The target is a polynucleotide kinase (PNKP) phosphatase domain-containing protein from Actinomycetes, or possibly one domain of it: MGLFLVDLDGTLALRDDNDPKVRKWHDWDRVGEDLPNLPVIEVVQALDAAAHMIVYLTGRPSVCRRQTNMWIDTHMGHIGELLLMREEGDYRPDHVVKRELYEQKILPVYGKPTAVLDDRNSVVKMWREELGLTVLQVAEGDF

The starting design is a minibinder of 65 residues: HPLSPPIQKLVDEMDAILANGGEPDAEYDKAIARIKAEGDFGDDDIETIKYAMSPSIFKEKARRQ

Modelled complex:
């Protein structure tokens, strides 16, 4: 049994870039419209079925916490122990915020993860190079 | 975590535009494009600006008043 940290945007939740009506990146109150990334969700479902612990760790700002929780409930069901998000008023880069949340809220309580599922290059670089963690980079994300 | 004064100024300017009826998506996209083109900020600062200026955060701040 292990611990897996799982990102949302670009990992489990997708925006359809070919849809002219898709929410903009900054349109946080519409995150509930995001499409499920079925292949990655199936992997996480298999990890849960094998009794691995799942923790969602997202750079989304807390203004969309309710919509994010509803999306997880719809597409992931009861999978996942907790959701960690960027605090209100914290505008630092994603790689800074995620590292801090990990070091303060995950590592002291649950220890090092077996792996991290993420897509964003700057965050993947932080996980791999600064913290020496194993990352399953699910797609190339350079944003 | 307080914003640096240059970034706080940009956020205040965007908030004023939105409070005065500016169309959120169009004004945000235009502002981000201009800020990137001016070249005064590095990638980390650009990311901070994108979060802090987002229309959803403006709307939430206005709702809570």
């Amino acid at each position: 049994m292990g611990l897996f940290l799982v990102d949302l945007d670009g990992t489990l939740a997708l925006r359809d870039d070919n849809d002219p009506k898709v929410r903009k990146w900054h349109d946080w109150d519409r995150v509930g419209e995001d499409l499920p990334n079925l292949p990655v969700i199936e992997v996480v479902q298999a990890l849960d079925a094998a009794a691995h612990m799942i923790v969602y760790l997202t750079g989304r700002p807390s203004v969309c916490r309710r919509q994010t929780n509803m999306w997880i409930d719809t597409h992931m069901g009861h999978i996942g122990e907790l959701l960690l998000m960027r605090e209100e008023g914290d505008y630092r880069p994603d790689h800074v915020v995620k590292r801090e949340l990990y070091e303060q809220k995950i590592l002291p309580v649950y220890g090092k993860p077996t792996a991290v599922l993420d897509d964003r290059n700057s965050v993947v670089k932080m996980w791999r190079e600064e913290l020496g963690l194993t990352v399953l980079q699910v797609a190339e994300g350079d944003f | 975590h307080p914003l640096s004064p240059p970034i706080q100024k940009l956020v205040d300017e965007m908030d004023a535009i939105l409070a005065n009826g500016g169309e959120p998506d169009a004004e945000y996209d235009k502002a981000i494009a201009r800020i990137k083109a001016e070249g005064d900020f590095g990638d980390d600062d650009i990311e901070t600006i994108k979060y802090a200026m987002s229309p959803s955060i403006f709307k939430e701040k206005a709702r809570r008043q």

The site lies mostly on target loops. One stretch presents Lys24, Trp25, His26, Trp28 and Asp29, while another runs from Tyr91 to His95, with Arg86 and Arg120 also in reach. The binder lays its third helix across this aromatic and charged surface, with further contacts from its second helix and N-terminal loop. All structures and binding outcomes here are computed, not measured. Each variant is compared with the parent sequence, meaning the best design up to that point.

Asp44Glu + Arg64Met is predicted to bind worse, so the parent sequence stays. Both replacements are in the third helix. Glu44 lies against target Pro93 and hydrogen-bonds to target His95, just as the shorter aspartate does. Uncharged Met64, however, gives up a salt bridge to target Glu88 and finds no lasting partner. That loss is a plausible cause, although the longer acid at position 44 may share the blame.

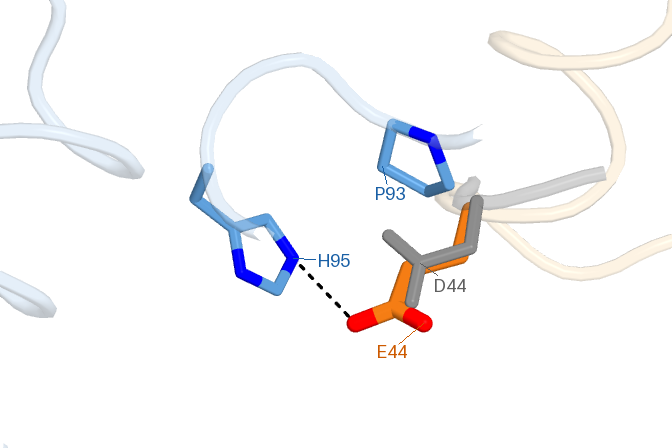
Asp44Glu beside target Pro93 and His95, with the old side chain in gray, the new one in orange and target residues in blue. In every panel, a dashed line is a polar contact in that particular model; the description keeps to bonds found in a majority of the models.

With Tyr51Arg + Pro55Asp, predicted affinity is far lower. In the parent sequence, Tyr51 projects from the third helix among target Trp25, Trp28, Arg86 and Tyr91, and hydrogen-bonds to Arg86. The variant adopts a different pose, in which Arg51 touches target Trp25 and Phe143 and pairs with target Asp119. Asp55 trades the proline's contact with target His26 for a salt bridge to target Arg120. The new charge pairs apparently cannot make up for a well-surrounded aromatic ring, though neither replacement is tested alone.

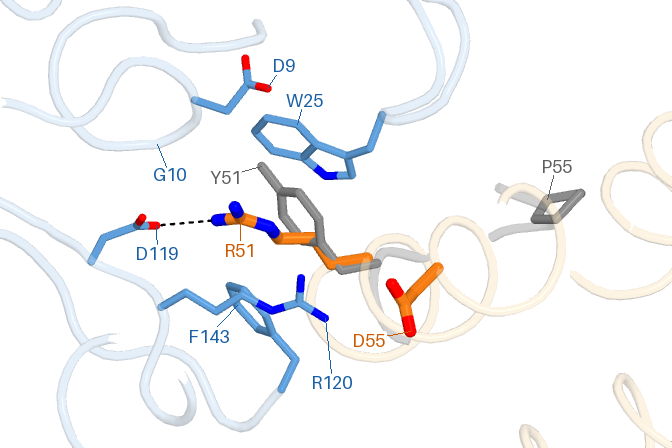
Tyr51Arg + Pro55Asp, with the old binder laid onto the new pose near target Trp25, Asp119, Arg120 and Phe143.

Ser54Gly + Ala62Lys is predicted to be beneficial and becomes the parent sequence. Ser54 rests against target His26, which the glycine only grazes. Farther along the third helix, Lys62 forms a salt bridge with target Asp29, where alanine had no stable contact. Other binder residues adjust: Asp25 gains a hydrogen bond to target His26, Pro55 moves from that histidine to target Tyr91, and Ile57 does the reverse. The gain may come from the added charge pair, from the helix settling differently without the serine, or from both.

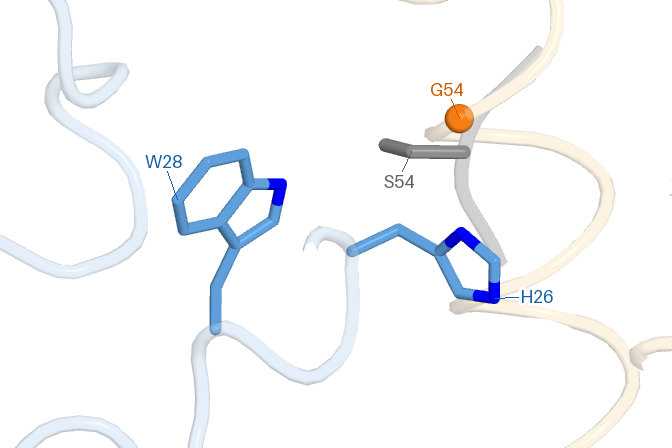
Ser54Gly with target His26 and Trp28.

Predicted binding is sharply reduced for Asp15Asn + Ile57Ala. Asp15, in the first helix, has no regular partner on the target, whereas Ile57, in the third, leans on target His26. The variant removes a charge and trims a hydrophobic side chain, but it cannot be placed reliably on the target. There are therefore no new contacts to explain the drop or to show which replacement is responsible.

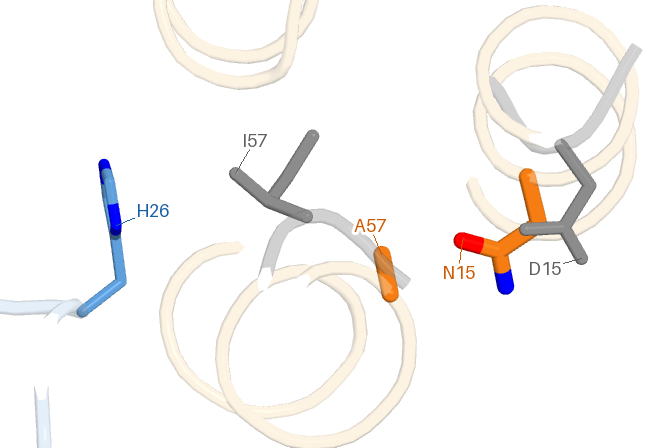
Asp15Asn + Ile57Ala, shown with target His26.

Lys50Leu + Ala52Leu is predicted to be strongly damaging. In the parent's third helix, Lys50 only brushes target Trp25, while Ala52 sits against target Tyr91. No dependable bound arrangement emerges for the variant. An alanine facing an aromatic ring may have little room to grow, so crowding by Leu52 is one possible reading, but the loss of the lysine cannot be separated from it.

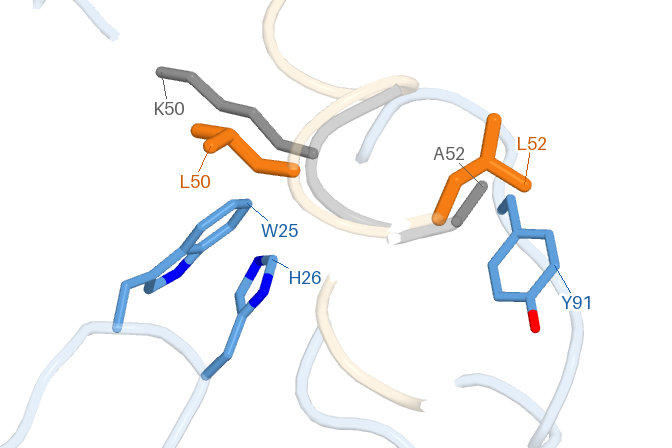
Lys50Leu + Ala52Leu near target Trp25, His26 and Tyr91.

Asp44Phe + Tyr51Trp + Ala52Leu + Gln65Phe is predicted to bind much worse, and its position on the target is uncertain. The terminal Gln65 makes no persistent contact, but the other three residues face the site. Binder Asp44 hydrogen-bonds to target His95, Tyr51 now does so to target Arg86 and Asp94, and Ala52 adjoins target Tyr91. Phenylalanine has no polar group to offer, and tryptophan lacks the tyrosine hydroxyl. The combination probably adds too much bulk while removing useful hydrogen bonds.

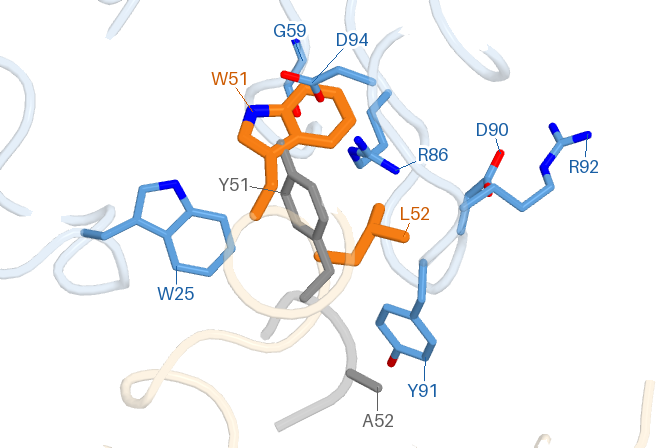
Tyr51Trp + Ala52Leu, with the variant laid onto the earlier pose among target Trp25, Gly59, Arg86, Tyr91 and Asp94.

For Pro5Ala + Ala19Asp + Lys50Glu + Met53Leu, predicted affinity is higher, and all four replacements are carried forward. Positions 5 and 19 in the first helix and 53 in the third have no consistent target contact before or after. Position 50 exchanges a glancing contact with target Trp25 for an equally light one with target Arg120. An acid may suit that arginine's neighborhood better than lysine does, and the other replacements may affect the binder's own fold, but the contacts alone do not account for the gain.

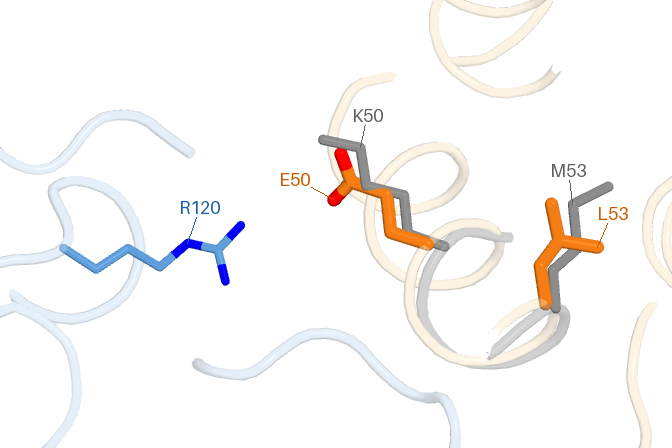
Lys50Glu + Met53Leu with target Arg120.

His1Phe + Leu3Glu + Asp29Glu + Lys62Arg is predicted to be highly deleterious. In the binder's N-terminal loop, His1 hydrogen-bonds to target Arg92 and Leu3 lies on target Tyr91. Binder Asp29, in the second helix, pairs with target Lys24, and binder Lys62 with the target's own Asp29. The variant yields no trustworthy complex. Its two helical replacements preserve charge, so suspicion falls more naturally on the loop, although even a conservative change can upset the geometry of a salt bridge.

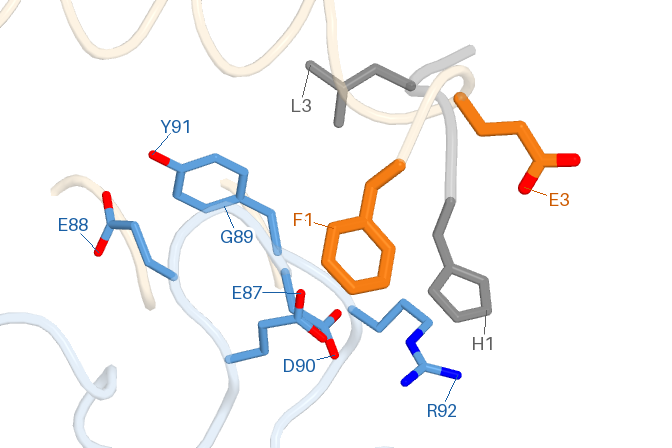
His1Phe + Leu3Glu beside the target loop from Glu87 to Arg92.

With His1Glu + Asp25Gln, predicted binding is greatly reduced. The local contacts look reasonable and do not explain so large a drop. Glu1 forms a salt bridge with target Arg92 in place of the histidine's hydrogen bond and packing. Gln25, in the second helix, keeps the contacts with target Lys24 and His26 while removing a negative charge near target Asp27. The cost may lie elsewhere, since binder Asp29 loses its salt bridge to target Lys24, and binder Tyr51 no longer packs against target Asp94.

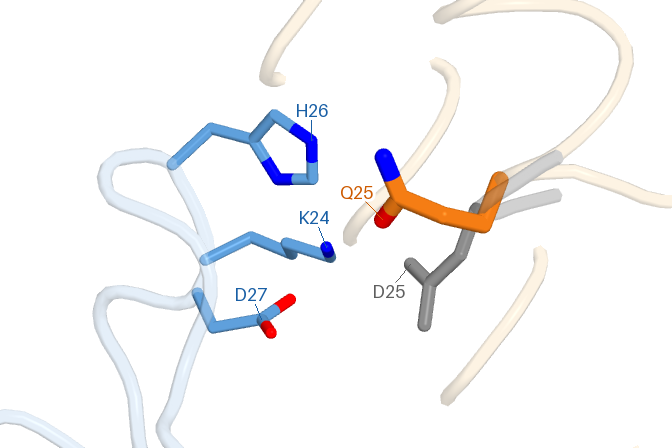
Asp25Gln with target Lys24, His26 and Asp27.

Leu3Pro + Phe58Leu is predicted to be neutral, and neither replacement is kept. Proline preserves the N-terminal loop's contact with target Tyr91. In the third helix, Phe58 rests on target Asp29, whereas the smaller leucine merely skims the target stretch from His26 to Asp29. Both positions seem able to accept another nonpolar side chain, at least in this pairing.

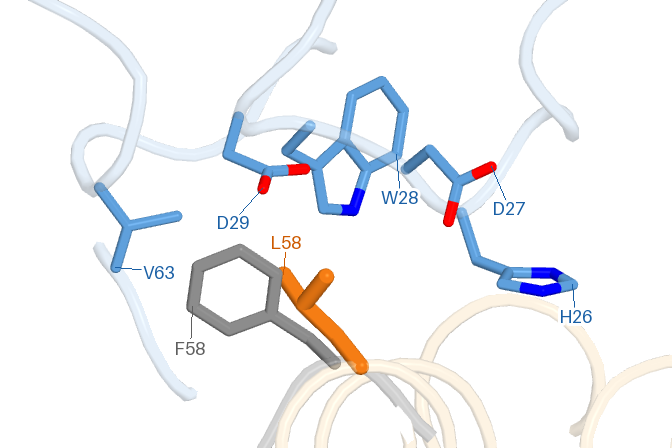
Phe58Leu near target His26, Asp27, Trp28, Asp29 and Val63.

Predicted affinity is much lower for Asp44Tyr + Ile57Thr. The parent's Asp44 fits against target Pro93 and His95 and hydrogen-bonds to the histidine, while Ile57 touches target His26. The variant has no well-defined binding mode. As with the earlier phenylalanine, a large ring at position 44 may fit poorly, but the more polar threonine at 57 could also contribute.

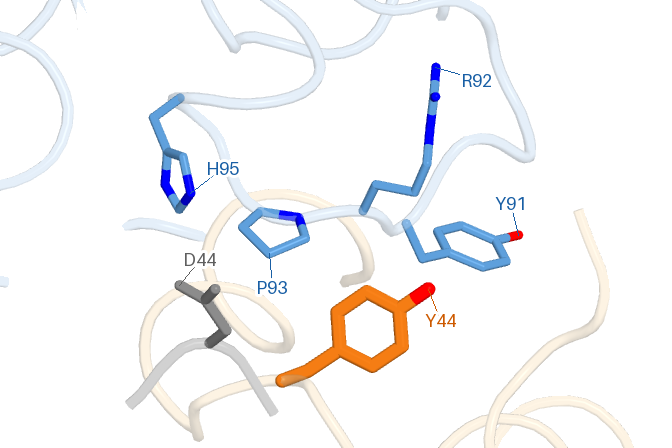
Asp44Tyr with target Tyr91, Arg92, Pro93 and His95.

Asp44His + Glu50Asp is predicted to bind far worse, with a placement too uncertain to interpret. Histidine can form hydrogen bonds, but it lacks the compact carboxylate that the parent sequence presents to target His95. Aspartate at position 50 keeps the charge while shortening a side chain that only just reaches target Arg120. Either change could matter, although position 44 is a recurring feature of unfavorable variants.

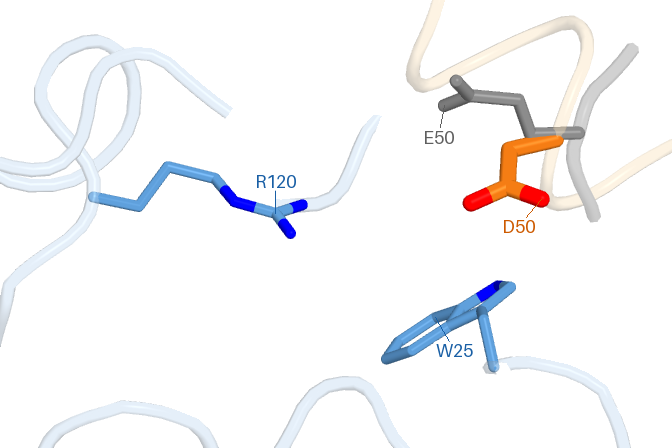
Glu50Asp with target Trp25 and Arg120.

Leu3His + Glu47Tyr is predicted to be severely damaging. Glu47, in the third helix, contacts target Pro93, forms a salt bridge with target Arg120 and hydrogen-bonds to the backbone of target Asp94, despite that residue's like charge. Tyrosine cannot reproduce the charge pair, and histidine at position 3 offers target Tyr91 a more polar neighbor than leucine does. Losing the glutamate's network is a likely cause, but there is no reliable model of the new complex to confirm it.

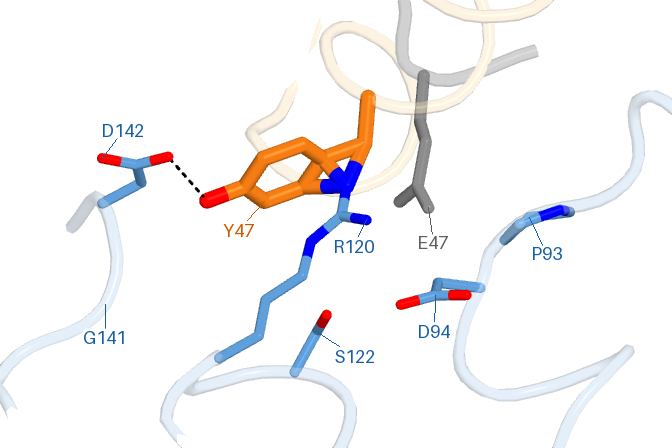
Glu47Tyr near target Pro93, Asp94, Arg120 and Ser122.

Pro55Asp + Ile57Ala is predicted to be advantageous, and the pair joins the parent sequence. Asp55 retains the proline's contact with target Tyr91 and adds a hydrogen bond to it. Ala57 still touches target His26, and neighboring binder Phe58 gains packing against target His26, Asp27 and Trp28. Removing a proline and a branched side chain may let the third helix lie more snugly on that loop. Each replacement appeared earlier in a variant predicted to bind much worse, with a different companion and parent sequence. A poor combination therefore does not rule out its members.

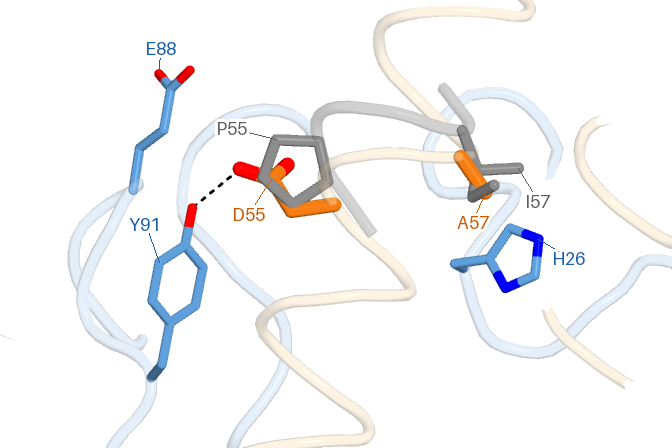
Pro55Asp + Ile57Ala with target His26, Glu88 and Tyr91.

With Leu10Ala + Asp40Lys, predicted binding is essentially unchanged, and the parent sequence is retained. Position 10 is in the first helix and position 40 in the loop before the third. Neither engages the target steadily in either design, which probably explains why a smaller side chain and a charge reversal together make so little difference.

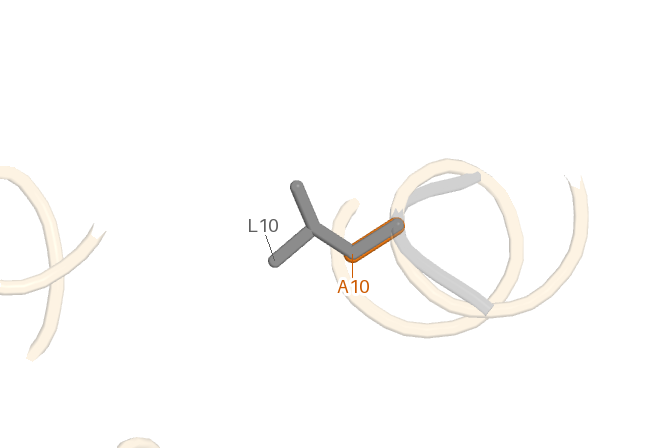
Leu10Ala, with no target residue close enough to be drawn.

Asp44Leu + Thr48Tyr is predicted to be strongly deleterious. Leu44 loses the aspartate's contacts with target Pro93 and His95. One helical turn away, Tyr48 lies against target Tyr91 and Arg92 but lacks the threonine's hydrogen bond to the Tyr91 backbone. Binder Tyr51 also loses hydrogen bonds to target Asp94 and the backbone of target Gly59. New contacts from binder His1 to target Asp90 and from binder Tyr28 to target Trp25 apparently do not compensate for the disrupted polar network.

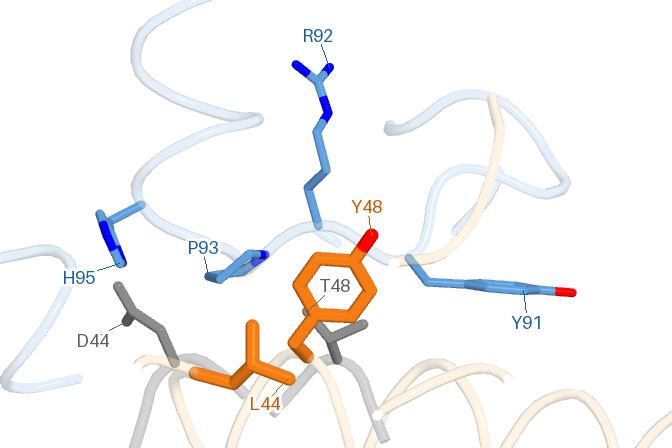
Asp44Leu + Thr48Tyr beside target Tyr91, Arg92, Pro93 and His95.

The best design overall carries Pro5Ala + Ala19Asp + Lys50Glu + Met53Leu + Ser54Gly + Pro55Asp + Ile57Ala + Ala62Lys and is predicted to bind far better than the starting design: HPLSAPIQKLVDEMDAILDNGGEPDAEYDKAIARIKAEGDFGDDDIETIEYALGDSAFKEKKRRQ

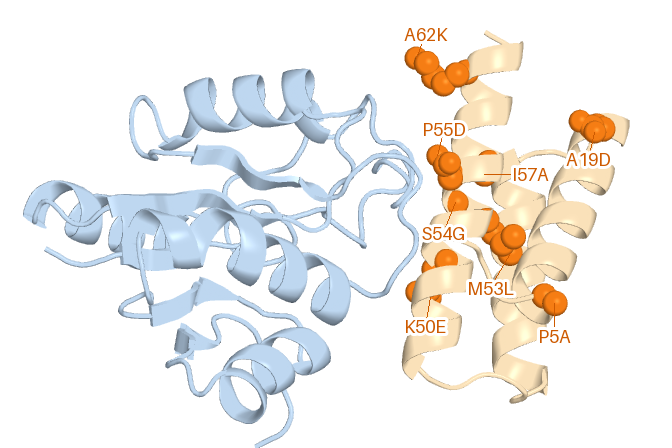
The whole final complex, with the target in pale blue, the binder in pale orange and side chains that differ from the start as orange spheres.

The predictions favor a binder whose third helix carries the interface with closely fitted side chains. They point to aspartate at 44 for target His95, glutamate at 47 for target Arg120 and the Asp94 backbone, and threonine at 48 and alanine at 52 for target Tyr91. Tyrosine at 51 supplies both a ring for the target's aromatic residues and a hydroxyl for its polar groups. These preferences are inferred from combined replacements, so none is established alone.

Along the same helix, the favored combination has glutamate at 50, small residues at 54 and 57, and aspartate at 55 bonded to target Tyr91. Binder Phe58 covers the target loop from His26 to Asp29, while Lys61 and Lys62 pair with target Asp27 and Asp29. Outside this helix, the predictions support keeping binder His1, Asp25 and Asp29, with a nonpolar residue at 3. They disfavor variants that add bulk at 44, 47, 48 or 52 or replace Tyr51, as well as those that gain a salt bridge at the expense of contacts already in place.